# Antibody Fv variants against an ATPase with chaperone activity

The target is an ATPase with chaperone activity, possibly a single domain of it.

Target sequence: MYEENQSEIPESFMKLYVKPHQHKPSLPRAELTRRYELCEDLANMLVDTVSTQQFQLGITEDDALEKCWRGLQTQPDLVNGAESFWVVCRLAELLGWPLPESTWA

Starting Fv: VH: EVQLVQSGAEVKKPGESLKISCKGSGYTFTDYIIGWVRQMPGKGLEWMGMINPGRSEIYYSEKFKVQVTISADKSISTAYLQWSSLKASDTAMYYCARNLTGGSDAYGYWGQGTLVTVSS VL: DIVMTQTPLSLSVTPGQPASISCRSSQSLISIAQPIALHWYLQKPGQSPQLLIYELSKRASGVPDRFSGSGSGTDFTLKISRVEAEDVGVYYCMQTLELRRTFGQGTKVEIK

Predicted complex (target, then binder):
Amino acid sequence: MYEENQSEIPESFMKLYVKPHQHKPSLPRAELTRRYELCEDLANMLVDTVSTQQFQLGITEDDALEKCWRGLQTQPDLVNGAESFWVVCRLAELLGWPLPESTWA
Amino acid sequence: EVQLVQSGAEVKKPGESLKISCKGSGYTFTDYIIGWVRQMPGKGLEWMGMINPGRSEIYYSEKFKVQVTISADKSISTAYLQWSSLKASDTAMYYCARNLTGGSDAYGYWGQGTLVTVSS
Amino acid sequence: DIVMTQTPLSLSVTPGQPASISCRSSQSLISIAQPIALHWYLQKPGQSPQLLIYELSKRASGVPDRFSGSGSGTDFTLKISRVEAEDVGVYYCMQTLELRRTFGQGTKVEIK
Repeated sequence: MYEENQSEIPESFMKLYVKPHQHKPSLPRAELTRRYELCEDLANMLVDTVSTQQFQLGITEDDALEKCWRGLQTQPDLVNGAESFWVVCRLAELLGWPLPESTWA
Repeated sequence: EVQLVQSGAEVKKPGESLKISCKGSGYTFTDYIIGWVRQMPGKGLEWMGMINPGRSEIYYSEKFKVQVTISADKSISTAYLQWSSLKASDTAMYYCARNLTGGSDAYGYWGQGTLVTVSS
Repeated sequence: DIVMTQTPLSLSVTPGQPASISCRSSQSLISIAQPIALHWYLQKPGQSPQLLIYELSKRASGVPDRFSGSGSGTDFTLKISRVEAEDVGVYYCMQTLELRRTFGQGTKVEIK
């Protein structure tokens, strides 16, 4: 009988916690699942806000994603740097926008 | 280089109409919002409203909503502020401003200002 | 609309001494969707306003490091570590969290 409480975690999220030369995530499965669910929920929560900002301000889609990414950077207790970039990439997917480049340093 | 160049000073009488301009250069005009800011003599800055020239969306301060009209002509990269009937209380310096970057809302670029004087 | 309240409204400072200007918002400016949208401007006598600090604490290009911004969700401070003669003017805070932007009343800084 399978354990039925396991969430499917995308490879893109799993990779955030896989160190070089390793094939397993650095977090216990339960904690990894909680981090993924938080980040997925956060992306879904932000869809309407980010799309509305883009439309009303007349800025580019990439600028709107960067604005959100810079906001997440001020919330280190909520998400870390790798997670924050994952969230905005997920936002781009949900909105049907081009994926952002990782050059927002 | 980003520049906002405003039309020259105006001396008007109450009841006259007026349209002042703000021409943007050195950037893609339709990618940024232009805001209008009033400063009455000896007073502080007041946000009047702003326009998204790419979508022709206009947002007003509640105070100025029925007093002025904001518009833009994207073919010449110019934003406008206009009155149908000026009052003496419209005497002020008027600034246009643009966001610092597309992702930051701070006003990083300012016009030189247009002084409007309304007196009988 | 978000009301921005500055204190003091006027400040006389001996050159070389620090100055501190307070700005308070009527509601929190914290948002997950963007950085804290609190900005500071200086208007020198006879000039257009110029950006000093944006997004709470980031200095605009060319602004000396004696200027710093800090704050919480509703209480914000602009500090000048050593006031110089060129710092004379009126300082304004502005929020851009909402589409309807609002300025504080301004703080006039003068040299004693």

The site is mostly helical. It includes hydrophobic residues (L42, L46, F55, L57, L72), polar ones (T49, Q53, Q56) and charged ones (D63, E66, K67, R70), with G58 to T60, Q75 and L78 in loops.

Binder residues are labelled heavy or light, and unlabelled residues belong to the target. Numbering is sequential along each chain. All structures and binding changes are computed rather than measured, and reflect how a structure prediction model rates each interface. Each variant is made from the best design so far, called the reference.

## 1. Heavy G102D + light K58T

Heavy G102 in CDR-H3 grazes I59 and D63, while light K58 in CDR-L2 sits near the similarly charged R70. This variant is predicted to bind far worse, so the start remains the reference. The model cannot place it reliably. Repulsion between the new aspartate and D63 is plausible, but the replacements are not tested separately.

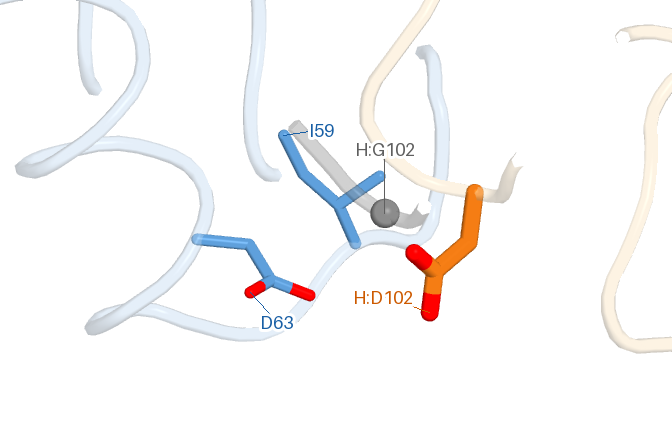
Heavy G102D beside I59 and D63, with the old side chain gray, the new one orange and target residues blue. The close-ups each come from a single predicted structure, whose polar contacts are dashed; the text follows the consensus of the predictions, so the two can differ.

## 2. Light I32L

Light I32 in CDR-L1 rests against L46 and L78. In the model, the replacement appears to boost binding, and it enters the reference. The leucine keeps L78 and meets Q75 in place of L46. Moving the branch away from the backbone probably suits this largely hydrophobic patch.

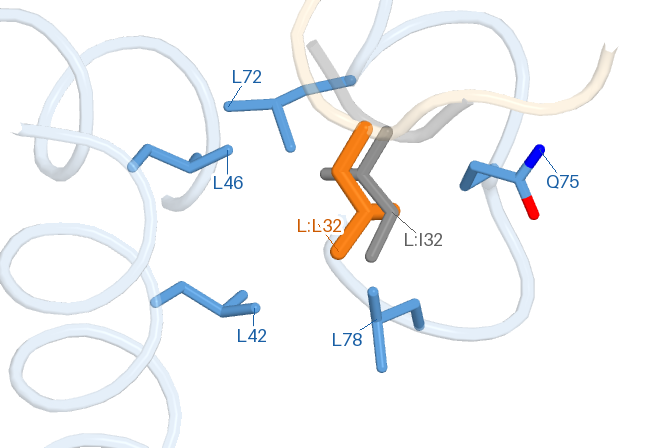
Light I32L among L42, L46, L72, Q75 and L78.

## 3. Light A33L

Light A33 in CDR-L1 lies against T49. Compared with the reference, the variant is a far weaker predicted binder and is dropped. No dependable complex emerges, so crowding by the larger leucine is only an inference.

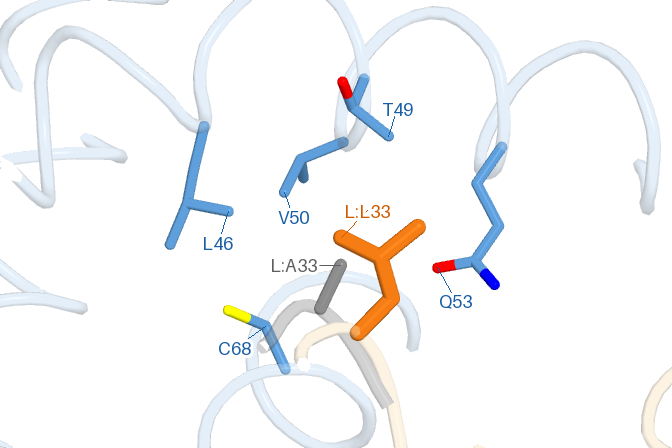
Light A33L with L46, T49, V50, Q53 and C68.

## 4. Heavy G103V

Heavy G103 in CDR-H3 hydrogen-bonds to R70 through its backbone. This variant is predicted to bind better and becomes the reference. The valine fits against D63, E66, K67 and R70, and its backbone now bonds to K67, although light P35 loses contact with G71. A compact nonpolar group likely helps by covering the carbon portions of these charged side chains.

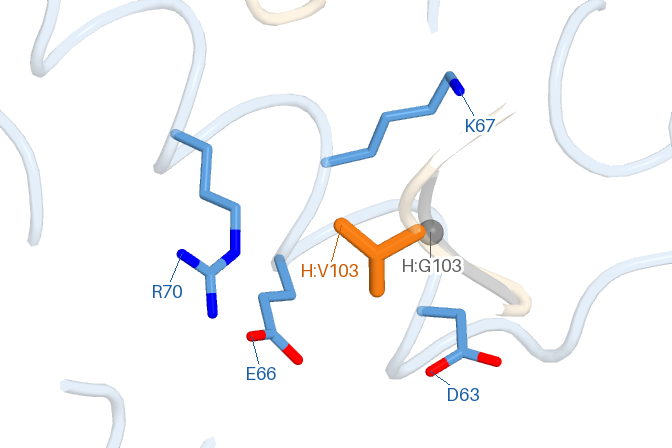
Heavy G103V with D63, E66, K67 and R70.

## 5. Light Q34H

Light Q34 in CDR-L1 hydrogen-bonds to Q53 and leans on K67. The replacement appears to compromise modelled binding and is not kept. Histidine retains the K67 contact but loses the bond to Q53, perhaps because its ring cannot match the reach of a flexible amide.

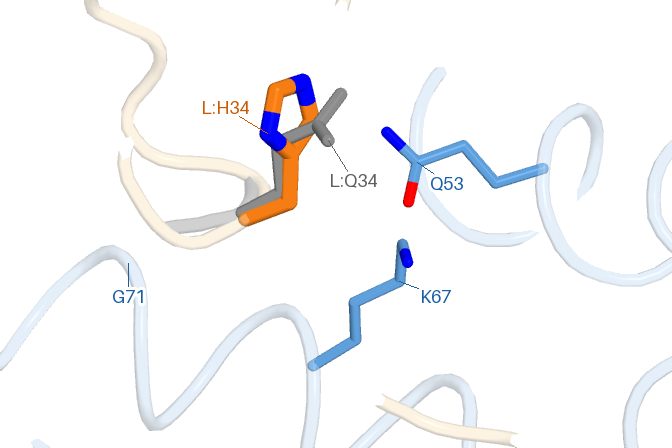
Light Q34H near Q53, K67 and G71.

## 6. Heavy G102F

Heavy G102 makes only marginal contact with I59 and D63. The variant is a weaker predicted binder than the reference, which stands. Phenylalanine presses against D63. Elsewhere, heavy R55 gains contact with G58 and light P35 with G71, while heavy E57 leaves F55. The ring may cover the D63 carboxylate without offering it a polar partner.

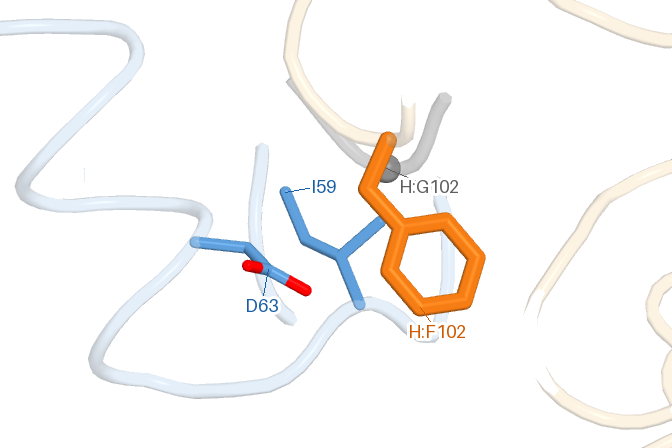
Heavy G102F beside I59 and D63.

## 7. Heavy N52Y + light A33N

Heavy N52 in CDR-H2 skims the stretch from F55 to G58. Light A33 touches T49, and its backbone hydrogen-bonds to Q53 and the C68 backbone. This variant is predicted to bind far worse and is set aside. Its placement is too uncertain to read contacts from. Both replacements add bulk, and either could be responsible.

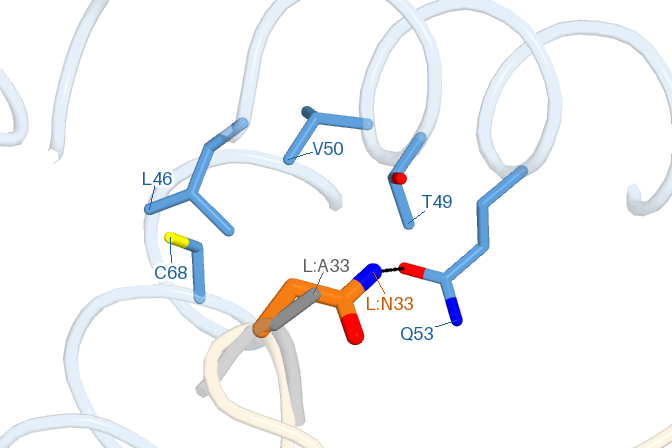
Light A33N with L46, T49, V50, Q53 and C68.

## 8. Heavy R55D + light K58R

Heavy R55 in CDR-H2 lies against F55 and hydrogen-bonds to its backbone, while light K58 is close to R70. In the model, the pair appears neutral, leaving the reference unchanged. The aspartate only brushes F55, and light R58 keeps a positive charge near R70. Heavy E57 also loses its packing with F55, as heavy Y59 does with Q56. These contacts may matter little, unless the replacements offset each other.

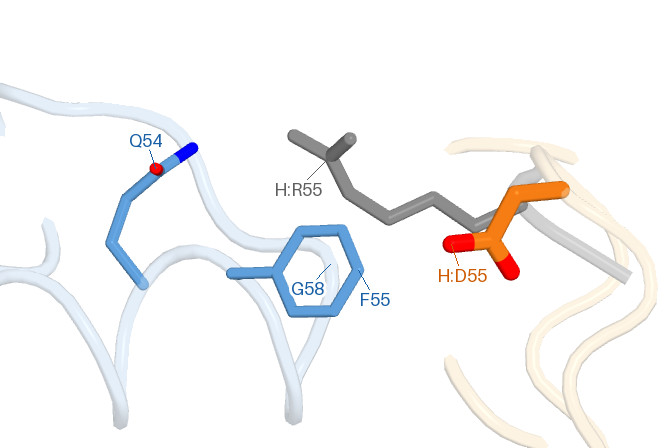
Heavy R55D near Q54, F55 and G58.

## 9. Heavy R55K

Here heavy R55, which contacts F55 and bonds to its backbone, is replaced alone. Predicted binding is about level with the reference, so arginine stays. Lysine settles against G58 instead, suggesting that the bond to F55 is dispensable.

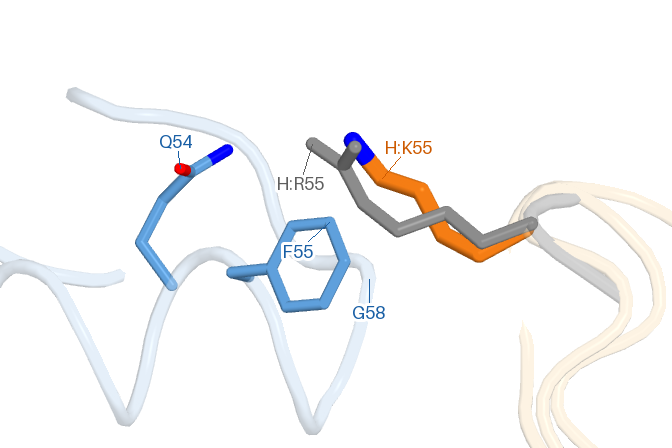
Heavy R55K near Q54, F55 and G58.

## 10. Light S31L + light Q34I

In CDR-L1, light S31 just reaches G71, and light Q34 bonds to Q53 and touches K67. This variant is predicted to bind far worse and is dropped.

The Fv shifts on the target. Both new side chains meet T49 and Q53, and the isoleucine also touches K67. Light A33 gains L46 and L72, and light P35 gains G71. However, heavy R55 and heavy E57 no longer rest on F55, and heavy Y59 loses its bond to the Q56 backbone. The added packing apparently cannot repay the shift and the lost hydrogen bonds, though neither replacement can be singled out.

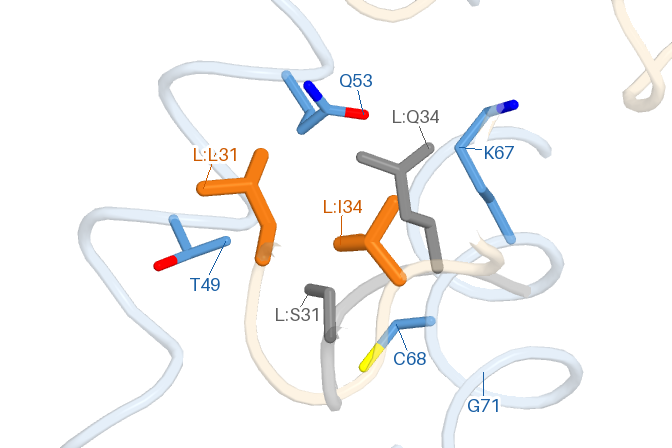
Light S31L + light Q34I with T49, Q53, K67, C68 and G71.

## 11. Heavy R55H

Heavy R55 engages F55 by packing and by a bond to its backbone. The replacement appears neutral for computed binding and is not carried forward. Histidine stays against F55 without the bond, again pointing to a tolerant position.

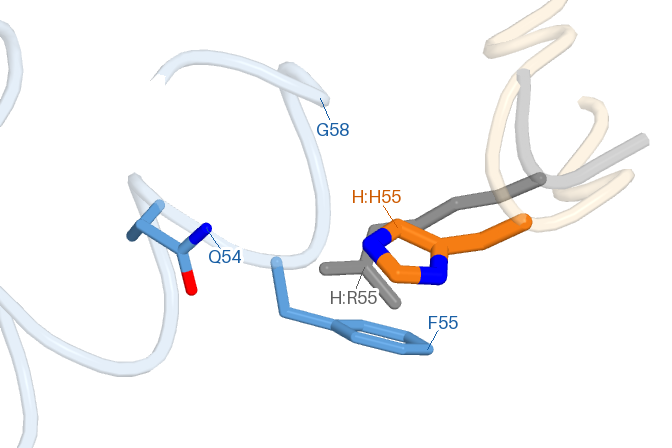
Heavy R55H near Q54, F55 and G58.

## 12. Light L32E

In the current reference, light L32 nestles against L72, Q75 and L78. The variant is the weaker predicted binder, so leucine stays. Glutamate lies against L42, L46 and L72, and the light S31 backbone gains a bond to Q75. Placing a charge among leucines probably costs more than that bond returns.

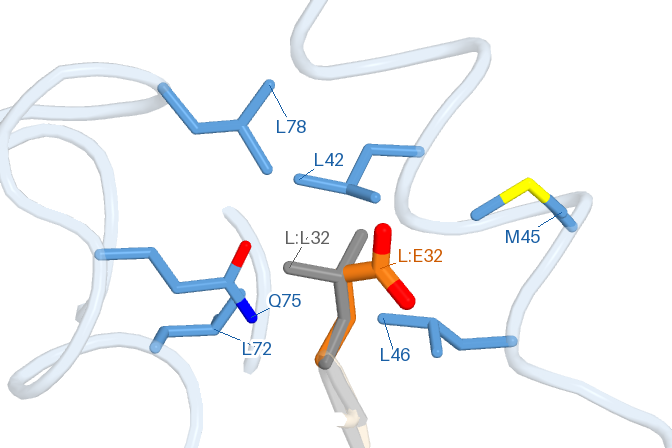
Light L32E among L42, M45, L46, L72, Q75 and L78.

## 13. Light A33F

Light A33 contacts T49, with backbone bonds to Q53 and C68. This variant is expected to bind worse and is not kept. The ring rests on T49 and Q53, but the backbone bonds disappear. Light L32 loses L78, while light P35 gains G71. The extra bulk likely holds the loop away from the target.

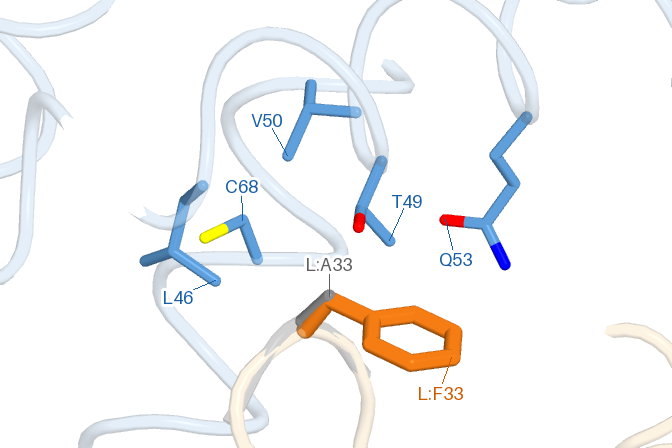
Light A33F with L46, T49, V50, Q53 and C68.

## 14. Light A33W

Tryptophan replaces the same alanine, which touches T49 and bonds through its backbone to Q53 and C68. In the model, this appears to compromise binding, and the reference stands. The indole meets T49 and Q53 without those bonds. Light L32 loses L78, and the bonds from heavy Y59 to Q56 and heavy V103 to K67 also go. Bulk here seems able to disturb both chains.

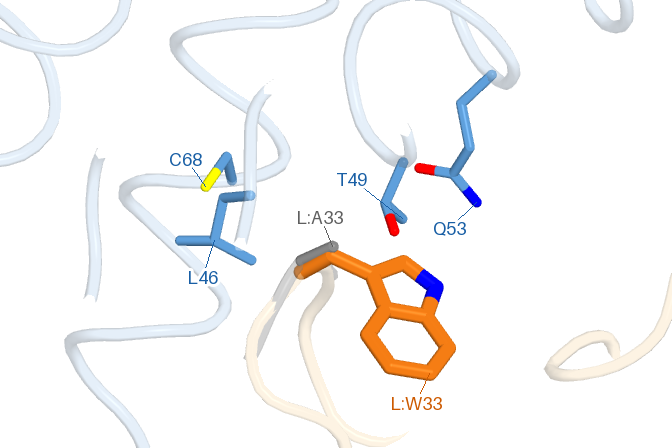
Light A33W with L46, T49, Q53 and C68.

## 15. Heavy E57I + heavy G102R

Heavy E57 in CDR-H2 rests on F55, and heavy G102 scarcely reaches I59 and D63. The variant is the stronger predicted binder and becomes the reference.

The arginine lies against D63 and forms a salt bridge with it, while the isoleucine only skims F55 to G58. Heavy N52 gains bonds to the L57 and G58 backbones, and heavy R55 trades its F55 packing for a bond to the G58 backbone. Light K58 is no longer close to R70. Charge pairing with D63 would fit the poorer results with aspartate and phenylalanine at heavy 102, but no variant isolates either of the present replacements.

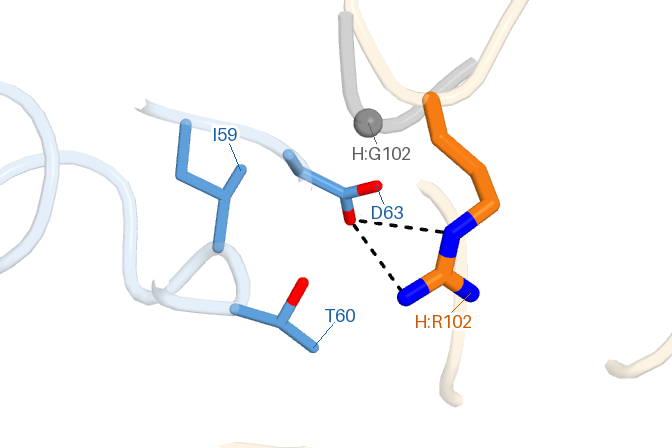
Heavy G102R beside I59, T60 and D63.

## The best design and what the target favors

The best design carries light I32L + heavy G103V + heavy E57I + heavy G102R. It is predicted to bind far better than the start, and its interface is modelled with confidence.

Final Fv: VH: EVQLVQSGAEVKKPGESLKISCKGSGYTFTDYIIGWVRQMPGKGLEWMGMINPGRSIIYYSEKFKVQVTISADKSISTAYLQWSSLKASDTAMYYCARNLTRVSDAYGYWGQGTLVTVSS VL: DIVMTQTPLSLSVTPGQPASISCRSSQSLISLAQPIALHWYLQKPGQSPQLLIYELSKRASGVPDRFSGSGSGTDFTLKISRVEAEDVGVYYCMQTLELRRTFGQGTKVEIK

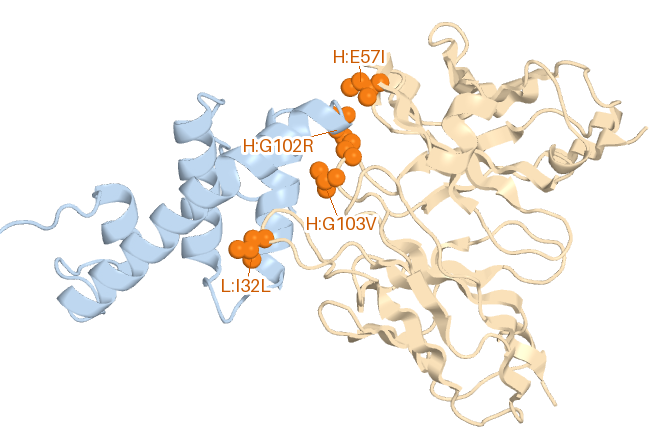
The final complex, with the target pale blue, the binder pale orange and side chains that differ from the start as orange spheres.

On the light chain, the predictions favor a closely fitted CDR-L1. That means leucine at light 32 against L46, Q75 and L78, a small alanine at light 33 whose backbone can reach Q53 and C68, and glutamine at light 34 to bond with Q53. Light P35 adds contact with R70 and G71, and light L99 with Q56 and L57.

On the heavy chain, they favor a CDR-H3 that complements the charged helix, with valine at heavy 103 and the unvaried heavy D105 paired with K67. Arginine at heavy 102 is favored opposite D63, at least alongside heavy I57. Heavy I33 covers L57, while heavy N52 and heavy Y59 supply polar groups for the backbone from Q56 to G58. Heavy 55 accepts varied side chains.

The predictions disfavor bulk at light 33, a negative charge at light 32, loss of the amide at light 34, and phenylalanine or possibly an acid at heavy 102. Extra packing tends not to help when it displaces the hydrogen bonds of CDR-L1.